Antibody mutations against small nuclear ribonucleoprotein G

Target, small nuclear ribonucleoprotein G: MAWLPVAEKAPLFPLSRLPRFMDKKLSLKLNGGRHVQGILRGFDPFMNLVIDECVEMATSGQQNNIGMVVIRGNSIIMLEALERV

Starting antibody Fv (heavy chain H: and light chain L:, each numbered sequentially): VH: EVQLQESGPSLVKPSQTLSLTCSVTGDSVSLNFWSWIRKFPGNKLEYMGYIGYDGKTYYHPSLKSRISITRDTSKNQYYLQLNSVTTEDTATYYCASGNLEVWGAGTTVTVSS VL: DIVLTQSPATLSVTPGDSVSLSCRASQSVDRNLHWYQQKSHESPRLLIKYASTLESGIPSRFSGSGSGTDFTLSINSVETEDFGMYFCQQTEDLPVTFGGGTKLEIK

Computed backbone of the complex, before any changes:
Amino acid sequence: MAWLPVAEKAPLFPLSRLPRFMDKKLSLKLNGGRHVQGILRGFDPFMNLVIDECVEMATSGQQNNIGMVVIRGNSIIMLEALERV
Amino acid sequence: EVQLQESGPSLVKPSQTLSLTCSVTGDSVSLNFWSWIRKFPGNKLEYMGYIGYDGKTYYHPSLKSRISITRDTSKNQYYLQLNSVTTEDTATYYCASGNLEVWGAGTTVTVSS
Amino acid sequence: DIVLTQSPATLSVTPGDSVSLSCRASQSVDRNLHWYQQKSHESPRLLIKYASTLESGIPSRFSGSGSGTDFTLSINSVETEDFGMYFCQQTEDLPVTFGGGTKLEIK
């Protein structure tokens, strides 16, 4: 079965879709123009995400390694799966 | 169209265990978070806890010693057990999706001798 | 635990009036504040999520505003079907907590 990556605004992203992206790389657009990428390791019912190998994508093109972080659900503007099928 | 329906006894004696079932249609219990909430007389709502798609649970600290939330993915059901009940556990009990977007109809449980 | 204080406890209005319901949090919940409606003998229904996002299927006369500690649910031109209880709920910190509710009733 082929997956089609879909970028969706976080308030509209259905929670039931997140389990299929466990251990997959995600791209997240956050409040304040911040952009991070990393591997989904966990989440709670309120879209708080544990992201591993998290990298912040600076506007300069510089990539800042952050490690394992919790991304607050309310700070997520856009969520996109980076895995292709 | 996700639907949830609570079932179980309406009357439980003090010191017994309250056991409720939530039957889920239109979604898979194995793919989401599922919550229990109760509403006391006087309109006070209390979040009791959840069970996740991975089987992990969260319980309200005040209930942690008495509560158990479990699931049976083959029956598409999840369950509440509340041990050692008292009259203070009299409430309407609701099951709901983990983000509380979809709620069951609720079932009123009275704890009385 | 984060305490949510709703006011007023009861609000009596005539259909067609516009009203505002208040929810105040004991500490910042950012925008992790949600609003529910519960009519007699029904389960709660989500109206507003994340302070201001209208849930699908909810009439546009409902709106939410605020961030941090002070939040408002507004109903523009109350309809007879809107009478009932309104609860705010926060998801900033565990445990999840609810406000004590505001009863919207017909004058």

All structures and outcomes here are computed rather than measured, with each predicted complex scored at its interface.

1. Q: The starting design, the first baseline, has no reliable placement on the target, so its contacts are unknown. What comes of tryptophan in place of H:Phe33 and aspartate in place of L:Glu92? A: The variant is inferior by the score. It also lacks a reliable placement, so contacts cannot explain the result.

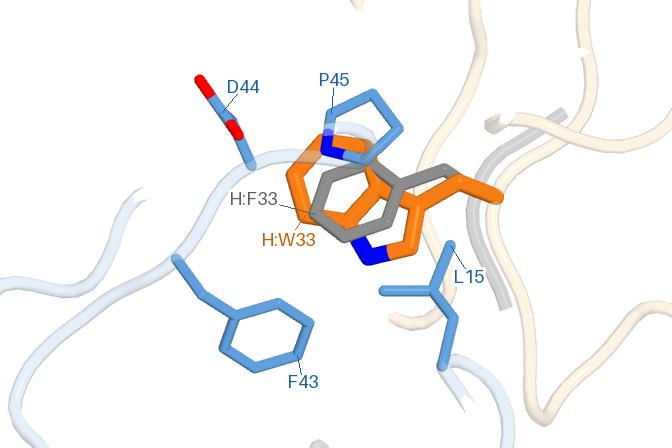
Tryptophan (orange) in place of H:Phe33 (gray), with target Leu15, Phe43, Asp44 and Pro45 (blue). Dashes in these pictures mark polar contacts in a single prediction; the text goes by what most predictions agree on, which may be fewer bonds.

2. Q: With contacts still unknown, how does the design fare with glycine in place of H:Asn99 in CDR-H3 and serine in place of L:Thr91 in CDR-L3? A: It is less likely to bind, by the model. Both side chains shrink, but no trustworthy structure shows whether that is the cause.

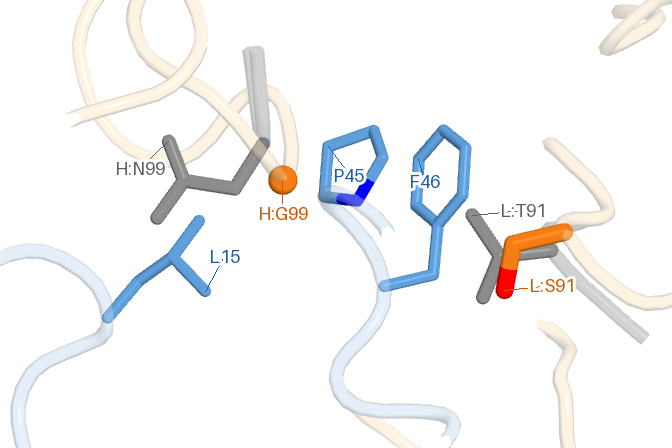
Glycine in place of H:Asn99 and serine in place of L:Thr91, with target Leu15, Pro45 and Phe46.

3. Q: What about tryptophan in place of both H:Tyr53 in CDR-H2 and L:Tyr50 in CDR-L2, neither of which has known contacts? A: The variant is superior by the score and becomes the baseline. A definite pose emerges, with H:Trp53 against target Pro19, Met22 and Phe43, and L:Trp50 against target Gly73 and Asn74. The broader rings probably bury more surface, though neither mutation can be credited alone.

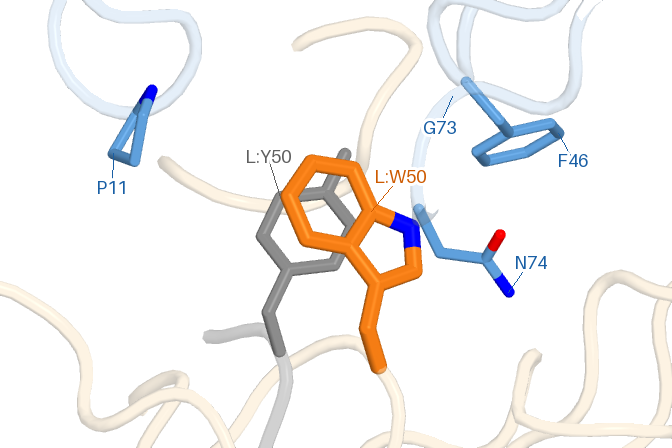
Tryptophan in place of L:Tyr50, with target Pro11, Phe46, Gly73 and Asn74.

4. Q: H:Phe33, in CDR-H1, now nestles among target Leu15, Phe43, Asp44 and Pro45. What does valine in its place do? A: By the model, this variant is far less likely to bind, and its pose becomes uncertain. Valine is hydrophobic too, but presumably too short to fill the space the ring occupies.

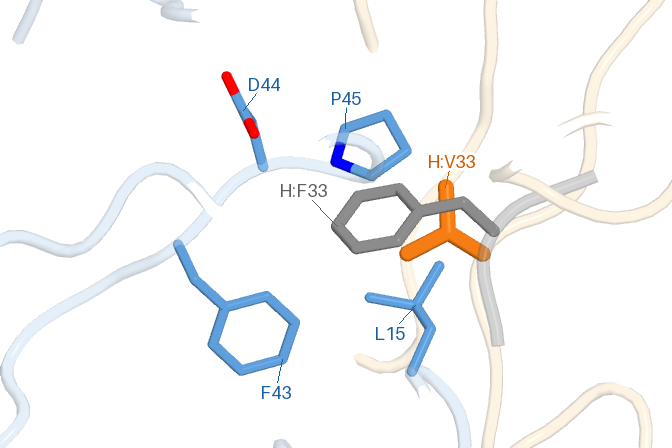
Valine in place of H:Phe33, with target Leu15, Phe43, Asp44 and Pro45.

5. Q: H:Gly98, in CDR-H3, only grazes target Pro45 and Phe46. What follows from proline in its place? A: The result is inferior by the score, with no dependable pose. Proline restricts the backbone and may rule out a loop shape that glycine allows.

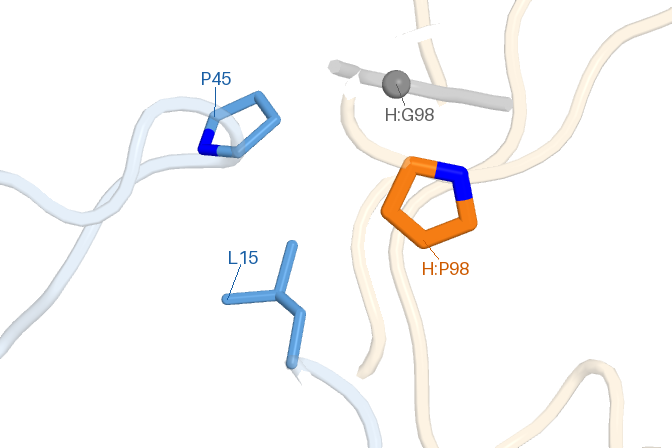
Proline in place of H:Gly98, with target Leu15 and Pro45.

6. Q: What happens with leucine in place of H:Phe33, which meets target Leu15 and Phe43 through Pro45, and methionine in place of H:Tyr50, a CDR-H2 residue resting on target Pro45? A: The score rates the pair far inferior, and the antibody can no longer be placed reliably. Flexible side chains may be poor substitutes for flat rings, but this variant does not separate the two losses.

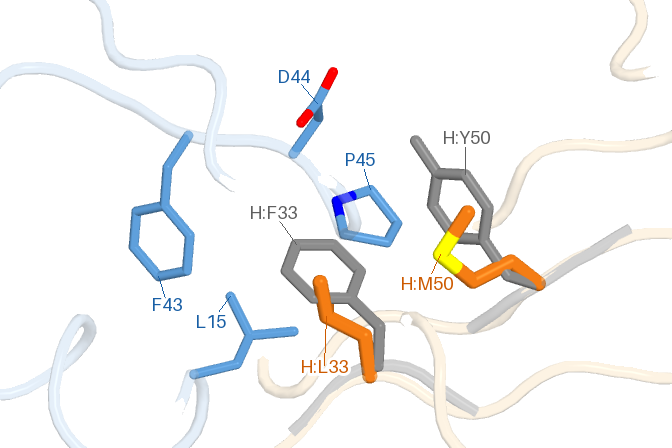
Leucine in place of H:Phe33 and methionine in place of H:Tyr50, overlaid on the baseline pose with target Leu15, Phe43, Asp44 and Pro45.

7. Q: What is the effect of leucine in place of H:Tyr50, the neighbor of target Pro45, on its own? A: The variant is about as likely to bind, by the model, and the baseline keeps tyrosine. Leucine still lies against Pro45, which suggests that this contact needs neither an aromatic ring nor a hydroxyl.

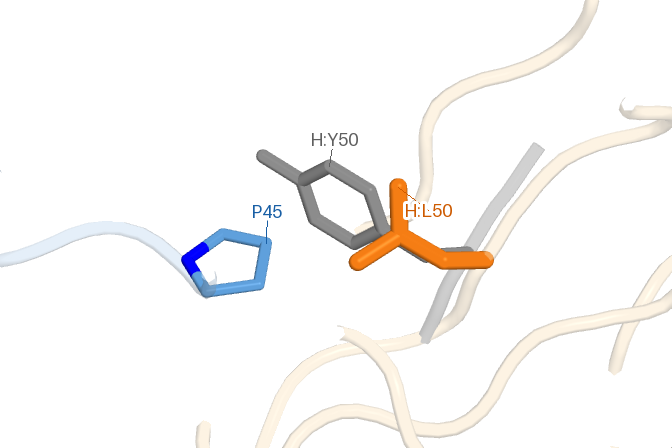
Leucine in place of H:Tyr50, with target Pro45.

8. Q: L:Asn32, in CDR-L1, brushes target Arg72 and Asn74. What comes of lysine in its place, together with leucine in place of H:Phe33 at the target's Leu15 and Phe43 patch? A: Binding is far less likely, by the model, and no clear pose remains. The lost phenylalanine is the likely cause, given variant 4, although lysine might also be repelled by Arg72.

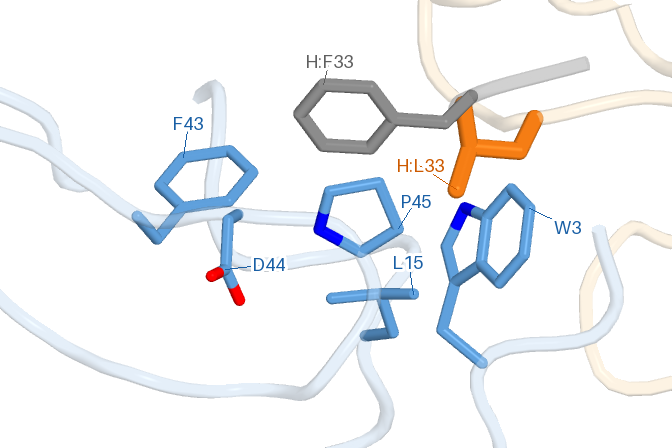
Leucine in place of H:Phe33, with target Trp3, Leu15, Phe43, Asp44 and Pro45.

9. Q: How does histidine in place of L:Asn32 fare, at that same glancing contact with target Arg72 and Asn74? A: It is inferior by the score. Histidine presses against both residues and hydrogen-bonds to Asn74, but L:Arg31 loses its hydrogen bond to the Asn74 backbone. The larger side chain may cost its neighbor more than it adds.

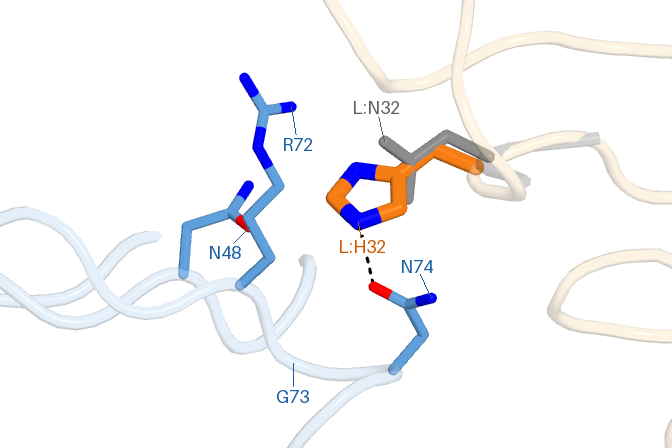
Histidine in place of L:Asn32, with target Asn48, Arg72, Gly73 and Asn74.

10. Q: What about serine in place of L:Asn32, near target Arg72 and Asn74, with histidine in place of L:Thr91, which touches target Phe46? A: This variant is more likely to bind, by the model, and both mutations join the baseline. L:Ser32 hydrogen-bonds to Asn74, while L:His91 keeps the Phe46 contact. A compact polar group may fit without crowding, and a ring may suit Phe46, but their separate contributions are unknown.

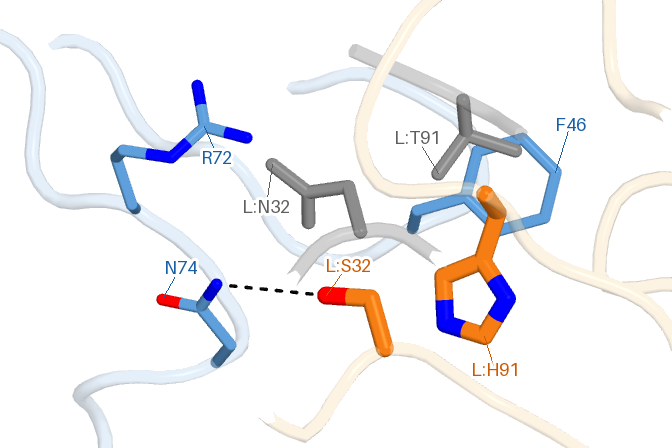
Histidine in place of L:Thr91 and serine in place of L:Asn32, with target Phe46, Arg72 and Asn74.

11. Q: L:Thr53, in CDR-L2, makes no consistent contact with the target. What does tryptophan in its place do? A: The variant is superior by the score and is carried forward. L:Trp53 reaches target Lys9, Pro11 and Leu12. Its large ring probably covers nonpolar surface that threonine leaves mostly exposed.

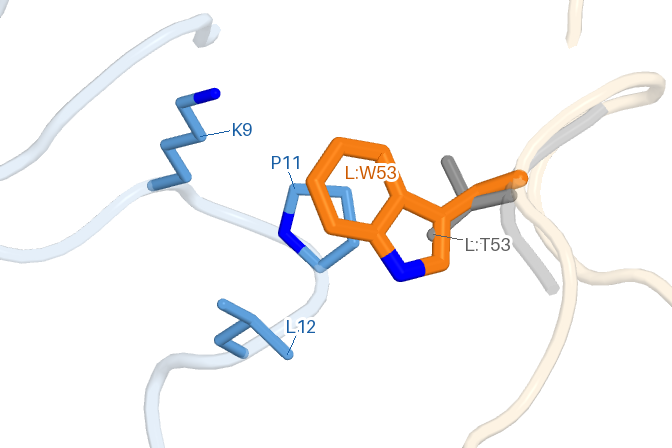
Tryptophan in place of L:Thr53, with target Lys9, Pro11 and Leu12.

12. Q: What follows from asparagine in place of H:Phe33, beside target Leu15 and Phe43 through Pro45, and tryptophan in place of L:Val29, a CDR-L1 residue that skims target Asn74? A: The design is far inferior by the score and has no settled pose. Polar asparagine likely suits the largely hydrophobic patch poorly, and tryptophan could also crowd its own loop.

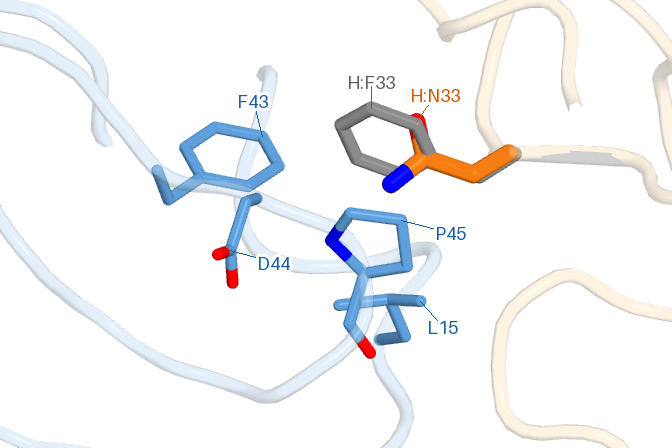
Asparagine in place of H:Phe33, overlaid on the baseline pose with target Leu15, Phe43, Asp44 and Pro45.

13. Q: Suppose asparagine in place of H:Phe33 comes instead with isoleucine in place of H:Tyr50, changing two residues that touch target Pro45. What then? A: By the model, the variant is far less likely to bind. Its contacts cannot be read with confidence, but since the similar leucine is tolerated in place of H:Tyr50, suspicion falls mainly on the asparagine.

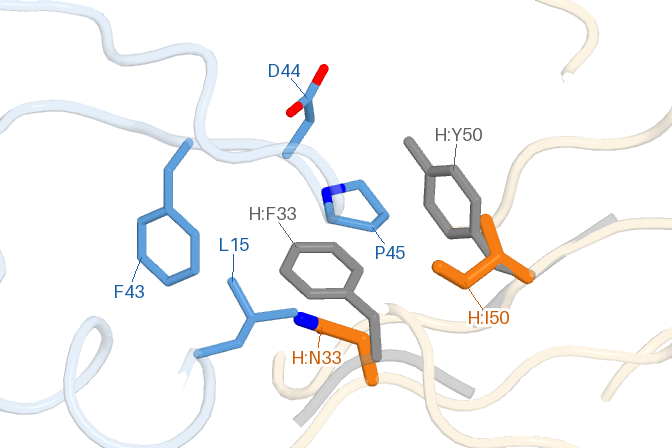
Asparagine in place of H:Phe33 and isoleucine in place of H:Tyr50, overlaid on the baseline pose with target Leu15, Phe43, Asp44 and Pro45.

14. Q: H:Trp53 covers target Pro19, Met22 and Phe43, and L:Trp53 covers target Lys9, Pro11 and Leu12. What happens with tyrosine in place of H:Trp53 and threonine in place of L:Trp53? A: The variant is inferior by the score. Tyrosine keeps Pro19 and Phe43 but loses Met22, and threonine reaches only Pro11. L:Trp50 gains a contact with target Phe46, apparently too little to offset the reduced coverage.

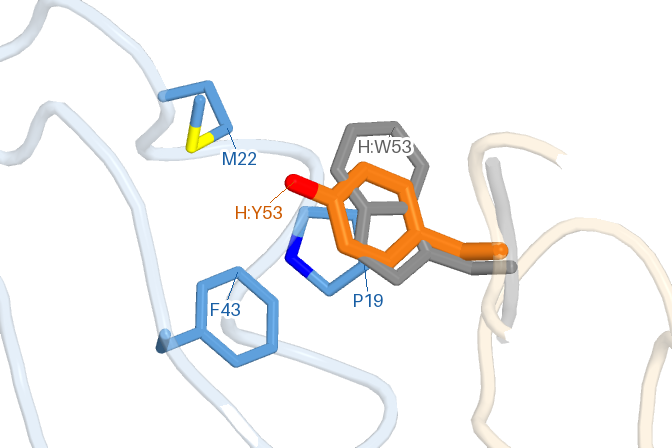
Tyrosine in place of H:Trp53, with target Pro19, Met22 and Phe43.

15. Q: How does the design respond to glycine in place of H:Phe33, at the target's Leu15 and Phe43 patch, and alanine in place of L:Asp30, which lies against target Asn74 from CDR-L1? A: It is far less likely to bind, by the model, and its placement is unreliable. Glycine presumably leaves a gap where the ring sits, while alanine's share is unknown.

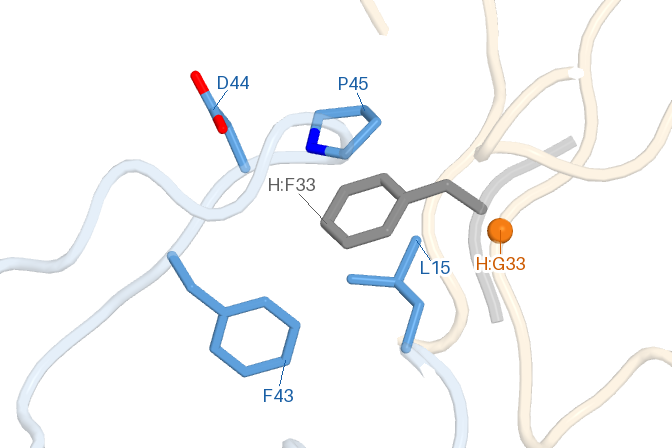
Glycine in place of H:Phe33, overlaid on the baseline pose with target Leu15, Phe43, Asp44 and Pro45.

16. Q: What comes of arginine in place of H:Phe33 and tryptophan in place of H:Tyr50, both of which border target Pro45? A: The score rates this variant far inferior, and no credible pose is found. Arginine would bring a charge into a mostly nonpolar site, which nearby target Asp44 may not offset, and tryptophan may add crowding.

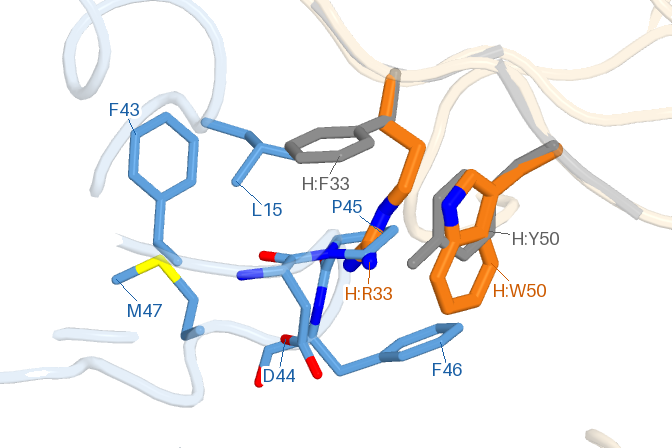
Arginine in place of H:Phe33 and tryptophan in place of H:Tyr50, overlaid on the baseline pose with target Leu15 and Phe43 through Met47.

The best design overall is variant 11: VH: EVQLQESGPSLVKPSQTLSLTCSVTGDSVSLNFWSWIRKFPGNKLEYMGYIGWDGKTYYHPSLKSRISITRDTSKNQYYLQLNSVTTEDTATYYCASGNLEVWGAGTTVTVSS VL: DIVLTQSPATLSVTPGDSVSLSCRASQSVDRSLHWYQQKSHESPRLLIKWASWLESGIPSRFSGSGSGTDFTLSINSVETEDFGMYFCQQHEDLPVTFGGGTKLEIK

It differs from the start by H:Trp53, L:Ser32, L:Trp50, L:Trp53 and L:His91. By the model, it is far more likely to bind than the starting design, and its interface is predicted with moderate confidence.

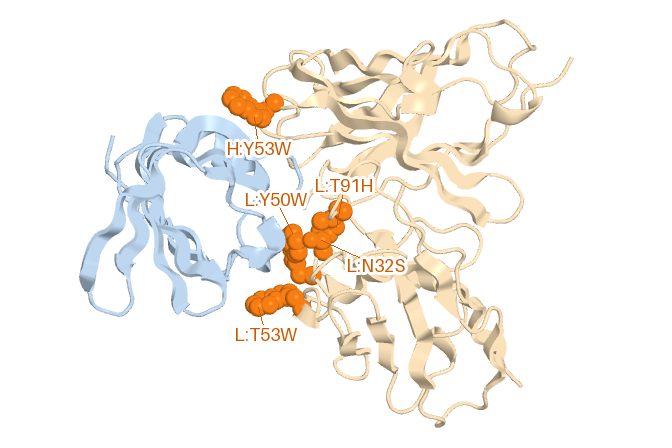
The whole final complex, with the target pale blue, the antibody pale orange and the side chains that differ from the start as orange spheres.

The predictions favor keeping H:Phe33 against target Leu15, Phe43, Asp44 and Pro45. Every variant that replaces it fares worse, although only valine is tested alone. They also favor broad aromatic side chains at H:Trp53 over target Pro19, Met22 and Phe43, at L:Trp50 over Pro11, Gly73 and Asn74, and at L:Trp53 over Lys9, Pro11 and Leu12. Only the last of these gains is shown in isolation. H:Tyr50 is more forgiving, since leucine serves about as well against target Pro45.

Around target Arg72 and Asn74, the favored design is largely polar. L:Ser32 and L:Glu92 hydrogen-bond to Asn74, L:Asp30 rests against it, and L:Glu92 forms a salt bridge with Arg72. Elsewhere, L:His91 and L:Val96 meet target Phe46, and the framework residue L:Lys49 hydrogen-bonds to the backbone of target Pro11.

The predictions argue against losing the H:Phe33 ring, against proline in place of H:Gly98 or histidine in place of L:Asn32, and against shrinking H:Trp53 and L:Trp53 together.